A cysteine sits in the middle of a largely nonpolar, helical patch on this glutathione S-transferase from Enterobacteriaceae, with aromatic side chains nearby and charged ones around the rim. A 79-residue minibinder is modelled against this patch. All structures and outcomes described here are computed by structure prediction, and none is measured.

Target sequence: MLPRDPMAALKVRQLEALADGIMDAALVSVREQARPAAQQSETELLRQREKINRSLDMLESYLSDGTLKTDTVNLATIAIACAVGYLNFRRVAPGWCVSRPHLVKLVERFSTRKLCPHRSAKGLTRIMSA

Starting binder: SELRRLARRLEFAVEMVEGGMDASEIPALLLLEVIKRLKEKRRNGEMTEEDERVKRFVDEVKRKYAGDPTFQRLKRANS

Predicted complex (target, then binder):
């Protein structure tokens, strides 16, 4: 359910968009890294990492200022948890939790164990087709 | 396409859980939301070919999660 206040509803959609952008950037990074090494672009990988980091910082800021509570279940918090879970699973941004305690708390709402890094994750299975 | 974006989130979530991540609430919540929106689009006569492809994917995930305790709990809470 979207918030009743139009400005609050807009903020929820903004948060969803940030989360989707993180997942898109992660997928671009995974696909780039799957290419033959001689064809991989370090510049493109760095660009995607910077986009992810900027988005994570924005999400942390919105969580820390109370725009969204870390224990709320809505489309924004689900999308954020999904995006961060995917980063952790694919090890695209292994430092995602550093200096982002509100984001950690949100992700832990949806997981039975801590996702802050250092477990080996298996590689991507071939489910991600558009 | 909002439905396509939700379906993509579901695909990411299913991949993570199948890869061993203990986060079954995420795919369950996404699945329920996509099912709800598919029903709304069908009711309104708004289903596209892309939406039918999304429905086929969602039906596959539904079969996988039909007996999942987290999904069943969340489904009851949503009814």
């Amino acid at each position: 359910m979207l918030p009743r206040d139009p400005m609050a509803a807009l903020k929820v959609r903004q948060l969803e968009a940030l989360a989707d952008g993180i997942m898109d950037a992660a997928l671009v990074s995974v696909r780039e890294q799957a290419r033959p090494a001689a064809q991989q672009s370090e510049t493109e990988l760095l660009r995607q990492r910077e986009k992810i980091n900027r988005s994570l910082d924005m999400l942390e800021s919105y969580l820390s200022d109370g725009t969204l509570k870390t224990d709320t279940v809505n489309l924004a918090t689900i999308a954020i948890a999904c995006a961060v879970g995917y980063l952790n699973f694919r090890r695209v941004a292994p430092g995602w939790c550093v200096s982002r305690p509100h984001l950690v708390k949100l992700v832990e709402r949806f997981s039975t164990r801590k996702l802050c890094p250092h477990r080996s994750a298996k590689g991507l299975t071939r489910i991600m087709s558009a | 396409s909002e439905l396509r974006r939700l379906a993509r989130r579901l695909e990411f979530a299913v991949e993570m859980v199948e890869g061993g991540m203990d986060a079954s609430e995420i795919p369950a919540l996404l699945l329920l939301e996509v099912i709800k929106r598919l029903k709304e689009k069908r009711r309104n006569g708004e289903m596209t070919e892309e939406d039918e492809r999304v429905k086929r994917f969602v039906d596959e995930v539904k079969r996988k999660y039909a007996g999942d305790p987290t999904f069943q709990r969340l489904k009851r809470a949503n009814s």

The binder's first helix presents arginines to the target's Glu16, Asp20 and Asp24, and lays Phe12 and Met16 on the nonpolar surface. A loop then passes the target's Thr112 and Leu115, and the second helix covers Ile78 and Ala81. Each mutant is built on the current lead, the best design so far, and compared with it.

## Methionine 21 to phenylalanine

The binder carrying methionine 21 to phenylalanine is predicted to outperform the starting design. In the binder's loop, Met21 rests against the target's Leu115. Phe21 keeps that contact and also reaches Gly85 and Asn88, plausibly because a broad ring can cover the surface that glycine leaves open. This mutant becomes the current lead.

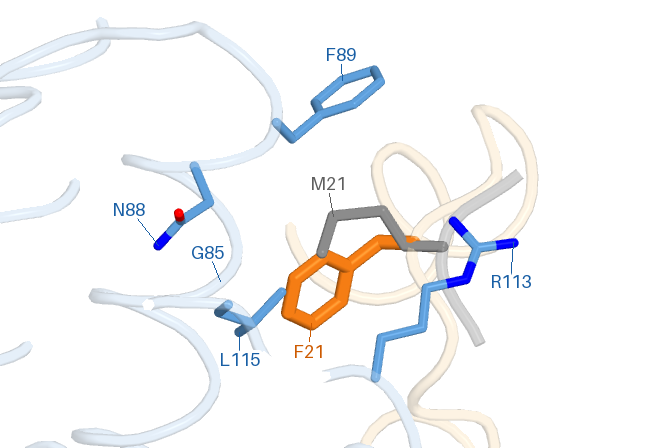
Methionine 21 to phenylalanine near the target's Gly85, Asn88, Phe89 and Leu115, with the old side chain gray, the new one orange and target residues blue. Each close-up shows one of several predicted models, with close polar atoms joined by dashes; the text counts only contacts that most of the models share.

## Glutamate 25 to lysine

According to the prediction, glutamate 25 to lysine makes the binder far worse at holding the target. Glu25, on the second helix, forms a salt bridge with the target's Arg109, whereas lysine only grazes it. The swap probably costs both by removing an attraction and by setting like charges side by side.

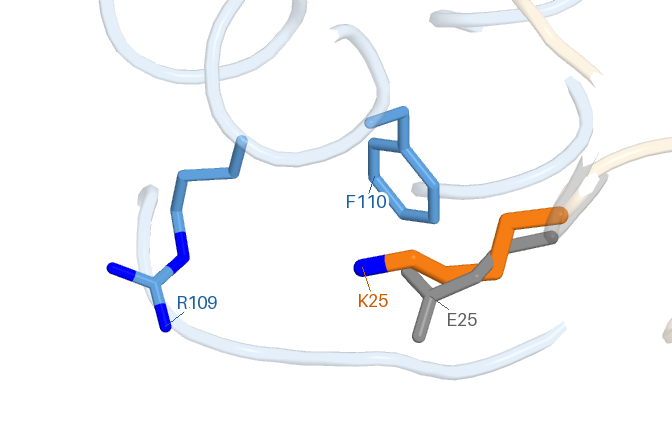
Glutamate 25 to lysine beside the target's Arg109 and Phe110.

## Isoleucine 26 to glutamine

With isoleucine 26 to glutamine, predicted binding deteriorates sharply. Ile26 nestles among the target's Ala81, Cys82 and Phe110, and glutamine loses Phe110. Binder Phe21 gains Phe89, but Asp22 loses a backbone hydrogen bond to the target's Ser111. A polar amide seems poorly suited to this hydrophobic spot.

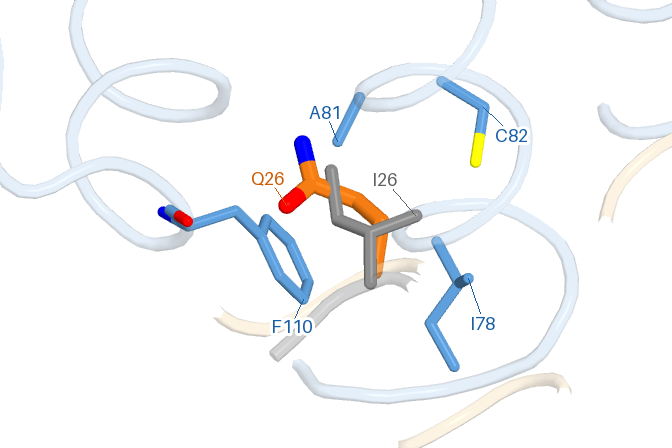
Isoleucine 26 to glutamine among the target's Ile78, Ala81, Cys82 and Phe110.

## Methionine 16 to lysine

The binder bearing methionine 16 to lysine is expected to stick far worse than the current lead. Met16 lies against the target's Cys82, Gly85, Tyr86 and Phe89, while lysine finds no lasting partner. The pose shifts: binder Arg5 and Arg9 gain contacts, but Phe12 leaves the target's Met23 and Leu27, and the binder's Glu15 parts from Arg90. The likely cause is the cost of burying a charge in a nonpolar hollow.

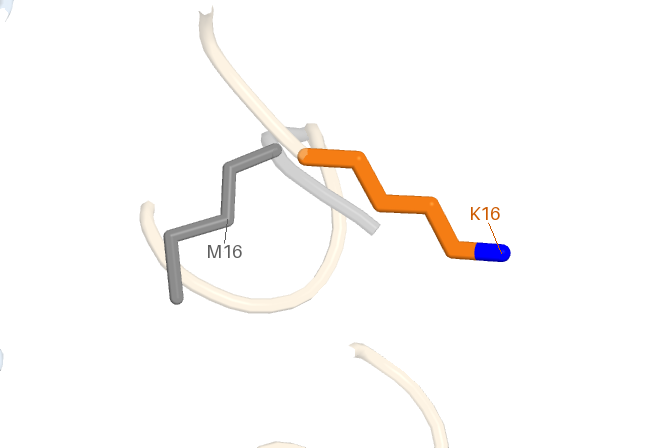
Methionine 16 to lysine, with the old binder laid onto the new pose and no target residue close enough to draw.

## Glutamate 15 to aspartate

As a variant of the current lead, glutamate 15 to aspartate is predicted to be about equally effective. The shorter acid on the first helix keeps the salt bridge to the target's Arg90 but gives up contact with Phe89, which apparently contributes little here. The lead keeps Glu15.

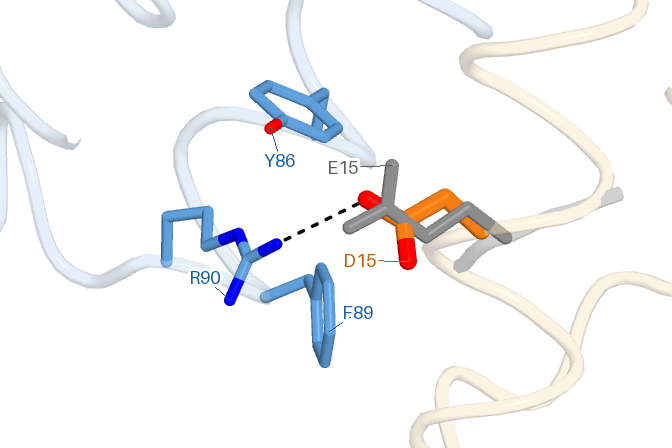
Glutamate 15 to aspartate near the target's Tyr86, Phe89 and Arg90.

## Glutamine 72 to arginine

For the glutamine 72 to arginine mutant, computed binding strength persists. Neither side chain, on the binder's fourth helix, engages the target steadily, and the swap is not kept at this stage.

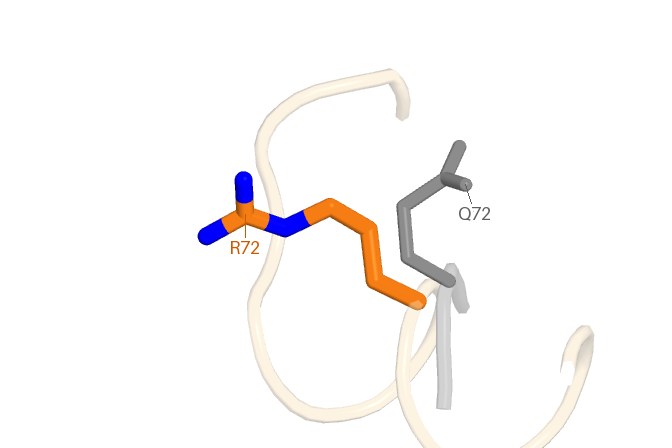
Glutamine 72 to arginine, with no target residue close enough to draw.

## Valine 58 to alanine

The binder carrying valine 58 to alanine roughly matches the current lead in predicted binding. This third-helix position lies off the interface with either residue, and the lead is unchanged.

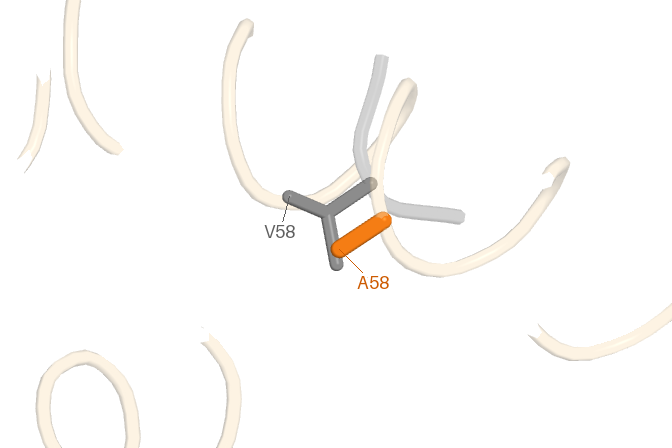
Valine 58 to alanine, with no target residue within drawing range.

## Positions 9, 15, 21 and 30

According to the prediction, combining arginine 9 to glycine, glutamate 15 to alanine, phenylalanine 21 to leucine and leucine 30 to proline makes the binder far worse at holding the target. No reliable placement emerges. The original residues supply salt bridges to the target's Glu16, Asp20 and Arg90, and packing around Leu115 and Ile78. Glycine and proline can also destabilize helices, but no single swap can be blamed.

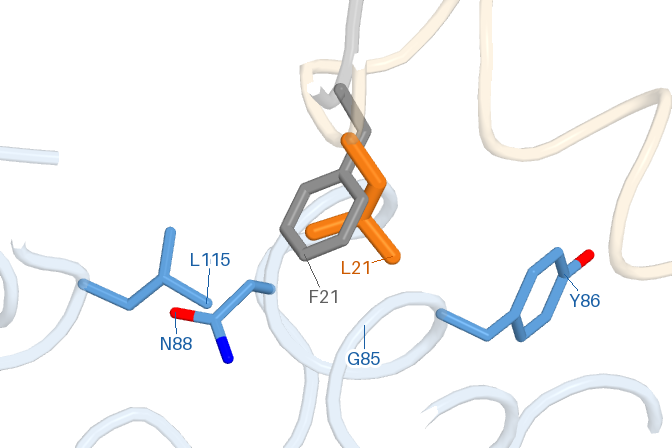
Phenylalanine 21 to leucine, with the mutant laid onto the earlier pose near the target's Gly85, Tyr86, Asn88 and Leu115.

## Glutamate 15 to proline

With glutamate 15 to proline, predicted binding holds steady. Proline loses the salt bridge to the target's Arg90 and only brushes Phe89, suggesting that this ion pair is dispensable. The contacts do not explain why a proline is tolerated in the helix. Glu15 stays.

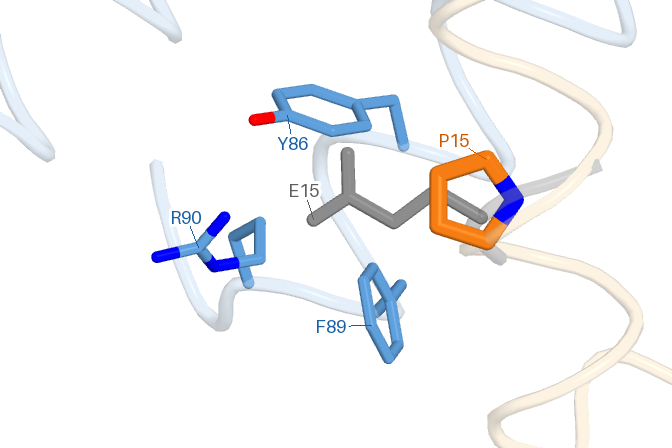
Glutamate 15 to proline near the target's Tyr86, Phe89 and Arg90.

## Positions 13, 15, 25 and 30

The binder bearing alanine 13 to lysine, glutamate 15 to aspartate, glutamate 25 to glutamine and leucine 30 to alanine is expected to stick far worse than the current lead. Its placement is uncertain. Asp15 is tolerated alone, so suspicion falls on the others: a long, charged residue where Ala13 skims the target's Cys82, a lost charge opposite Arg109, and less bulk to cover Ile78. Their shares cannot be separated.

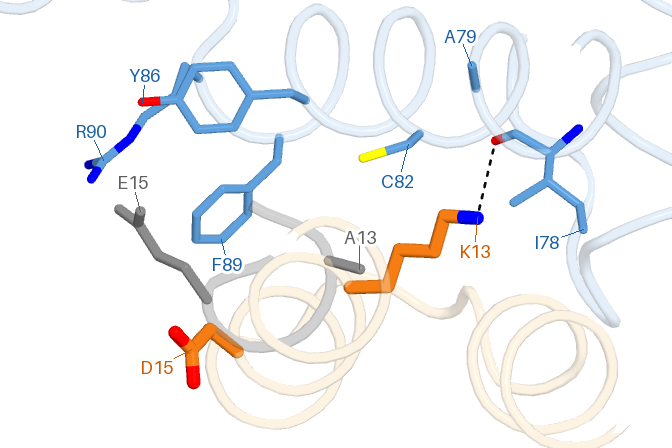
Glutamate 15 to aspartate and alanine 13 to lysine, near the target's Ile78, Ala79, Cys82, Tyr86, Phe89 and Arg90.

## Positions 16, 19, 23 and 33

The mutant combining methionine 16 to glutamate, glycine 19 to tryptophan, alanine 23 to asparagine and glutamate 33 to phenylalanine is predicted to be a far weaker binder, although it makes new contacts. Binder Trp19 meets the target's Phe89, Asn23 hydrogen-bonds to Thr112, and Phe33 covers Leu75 and Ile78. However, the binder's new Glu16 loses Cys82 while bonding to the Tyr86 backbone, and Phe21 leaves the target's Gly85 and Leu115. A poorly tolerated charge at position 16 would agree with the lysine result, though it is not isolated here.

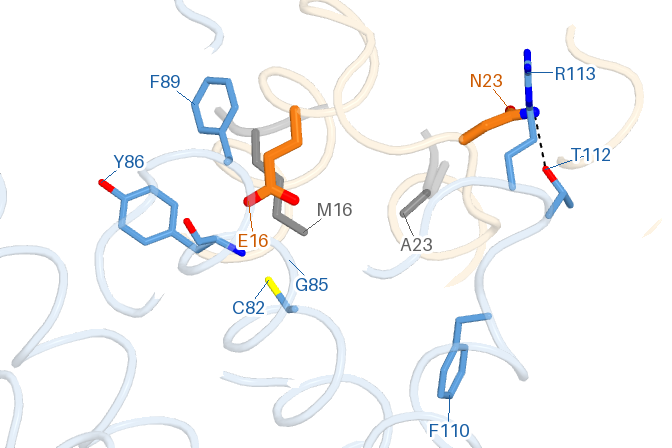
Methionine 16 to glutamate and alanine 23 to asparagine, near the target's Cys82, Tyr86, Phe89, Thr112 and Arg113.

## Arginine 9 to methionine

For the arginine 9 to methionine mutant, computed binding strength shrinks greatly. Arg9 forms salt bridges with the target's Glu16 and Asp20 and lies along Met23 and Ala79. Methionine retains only Ala79, and the binder's Glu2 now sits near the like-charged target Glu16. A long nonpolar chain apparently cannot replace the positive charge.

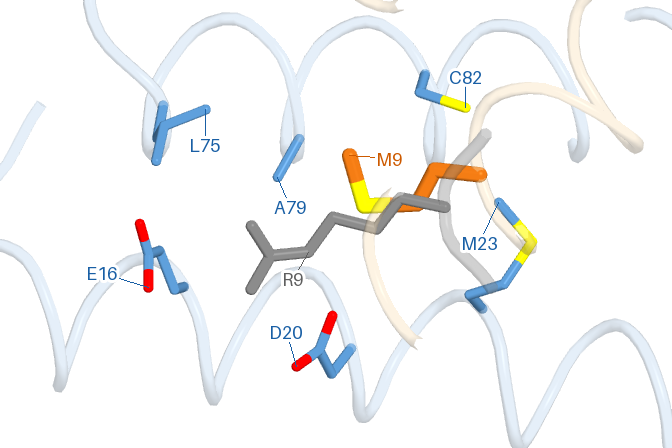
Arginine 9 to methionine beside the target's Glu16, Asp20, Met23 and Ala79.

## Positions 27, 28, 42 and 72

The binder carrying proline 27 to alanine, alanine 28 to serine, arginine 42 to glutamate and glutamine 72 to arginine is predicted to outperform the current lead. None of these residues steadily touches the target, before or after. Elsewhere, binder Phe21 gains the target's Phe89, and Asp22 trades its backbone bond to Ser111 for a side-chain one and adds a bond to the Thr112 backbone. Changes in the second helix may let the neighboring loop settle differently, but no single swap can be credited. All four are carried forward in the new lead.

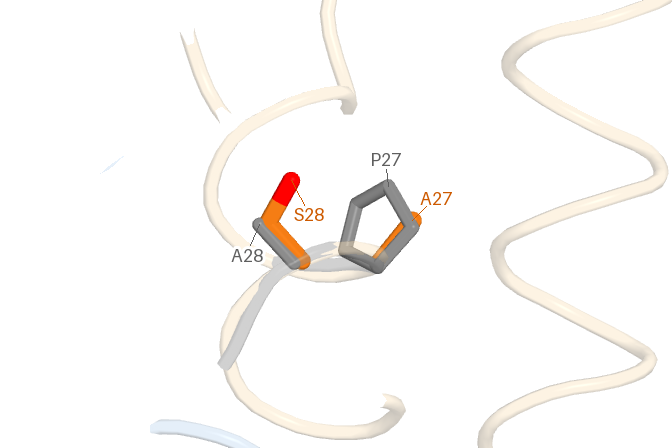
Proline 27 to alanine and alanine 28 to serine, with no target residue close enough to draw.

## Glutamate 15 to methionine

According to the prediction, glutamate 15 to methionine makes the binder no better or worse at holding the target. Methionine keeps contact with the target's Phe89 but cannot form the Arg90 salt bridge, which again appears optional. The swap is not kept.

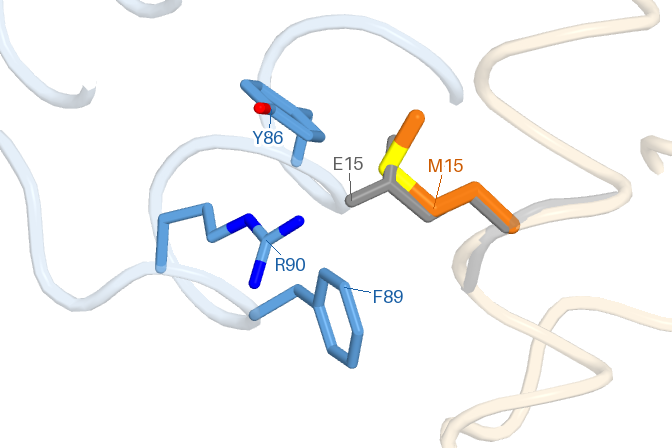
Glutamate 15 to methionine near the target's Tyr86, Phe89 and Arg90.

## Glutamate 15 to isoleucine

With glutamate 15 to isoleucine, predicted binding holds about level. The branched side chain barely reaches the target's Phe89 and Arg90, so neither the packing nor the charge of Glu15 seems necessary. The lead remains as it is.

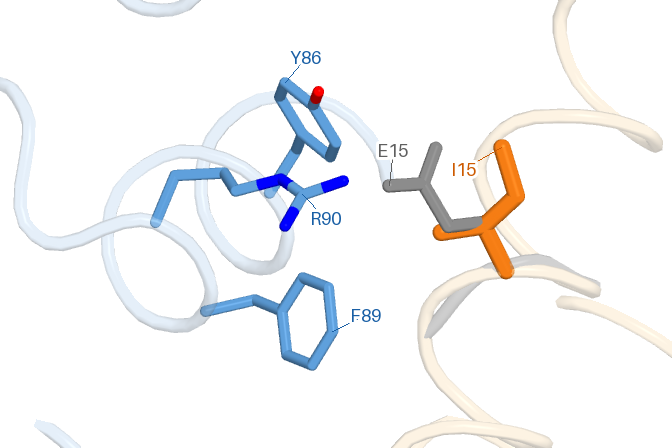
Glutamate 15 to isoleucine near the target's Tyr86, Phe89 and Arg90.

## Arginine 37 to tyrosine

The binder bearing arginine 37 to tyrosine is expected to stick about as well as the current lead. Arg37, on the second helix, only grazes the target's Leu75, and tyrosine has no steady partner. Binder Glu2 gains a salt bridge to the target's Arg13 and binder Glu33 meets its Met1, without evident benefit. Arg37 stays.

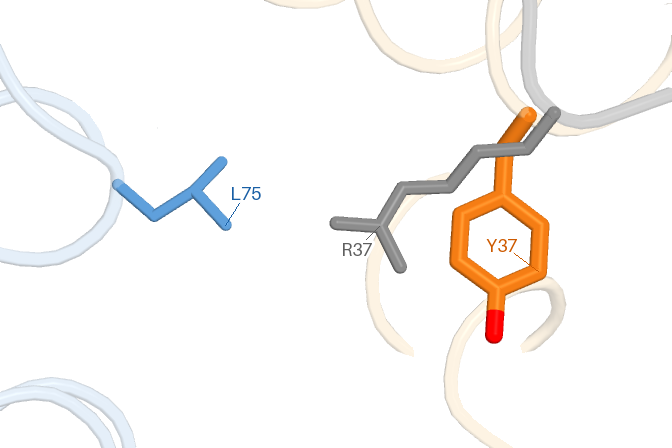
Arginine 37 to tyrosine near the target's Leu75.

## Phenylalanine 21 to methionine

As a variant of the current lead, phenylalanine 21 to methionine is predicted to be about equally effective. Methionine touches the target's Asn88 and Phe89 but loses Gly85 and Leu115. The ring's earlier advantage thus seems to depend on the rest of the binder, perhaps because methionine now reaches Phe89 too. Phe21 is retained.

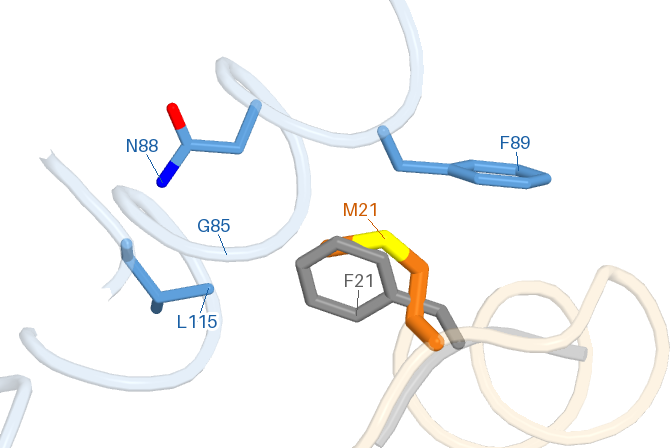
Phenylalanine 21 to methionine near the target's Gly85, Asn88, Phe89 and Leu115.

## Positions 5, 12, 21 and 30

For the mutant with arginine 5 to tyrosine, phenylalanine 12 to methionine, phenylalanine 21 to glutamine and leucine 30 to tyrosine, computed binding strength shrinks. Binder Tyr5 rests on the target's Asp20, and Met12 keeps the partners of Phe12. Gln21 hydrogen-bonds to Asn88 and the Gly85 and Phe89 backbones, while Tyr30 adds Cys82 and a bond to the Ala79 backbone. Meanwhile the binder's Arg9, Met16 and Asp22 lose the target's Ala79, Cys82 and Ser111, respectively. The new polar bonds may not repay those losses, but the cause is unresolved.

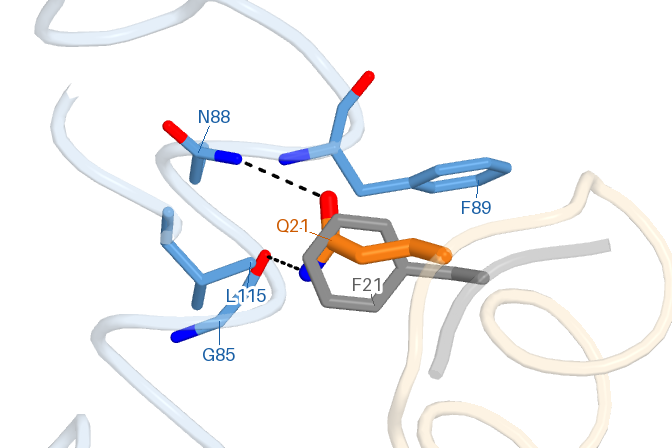
Phenylalanine 21 to glutamine near the target's Gly85, Asn88, Phe89 and Leu115.

## Positions 8, 12, 22 and 29

The binder carrying arginine 8 to glutamine, phenylalanine 12 to isoleucine, aspartate 22 to glutamine and leucine 29 to serine is predicted to underperform the current lead. Binder Gln8 loses the salt bridge to the target's Asp24, although Arg5 picks one up. Ile12 exchanges Leu27 for Cys82, Gln22 loses the hydrogen bonds to Ser111 and Thr112, and Ser29 scarcely reaches Ile78. Any of these changes could contribute.

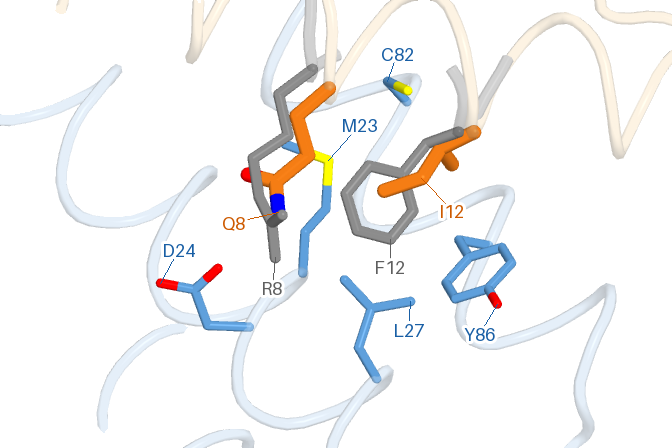
Phenylalanine 12 to isoleucine and arginine 8 to glutamine, near the target's Met23, Asp24, Leu27, Cys82 and Tyr86.

## What the target asks of a binder

The best design overall combines methionine 21 to phenylalanine with proline 27 to alanine, alanine 28 to serine, arginine 42 to glutamate and glutamine 72 to arginine. Its interface is modelled with confidence, and its predicted binding is far better than that of the starting design.

Final binder: SELRRLARRLEFAVEMVEGGFDASEIASLLLLEVIKRLKEKERNGEMTEEDERVKRFVDEVKRKYAGDPTFRRLKRANS

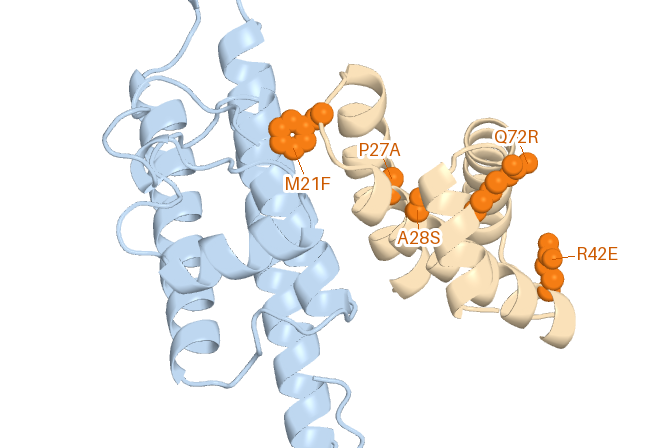
The final complex, with the target pale blue, the binder pale orange and side chains that differ from the start shown as orange spheres.

The predictions favor a hydrophobic center flanked by complementary charges. Single swaps give the clearest support to nonpolar Met16 against the target's Cys82, Gly85, Tyr86 and Phe89, and to nonpolar Ile26 against Ala81, Cys82 and Phe110. They likewise favor positive Arg9 opposite the target's Glu16 and Asp20, and negative Glu25 opposite Arg109. Binder position 21 suits a large nonpolar residue, with phenylalanine at least as good as methionine.

The binder's Arg8, Phe12, Asp22, Leu29 and Leu30 supply further ion pairing, packing and hydrogen bonds, but the case for keeping them rests on combined swaps. Position 15 accepts varied side chains, and positions off the interface may help indirectly. The predictions disfavor a charge at binder position 16, a polar residue at 26, loss of the charge at 9 and reversal of the charge at 25, and they do not reliably reward new contacts that come at the expense of the existing core.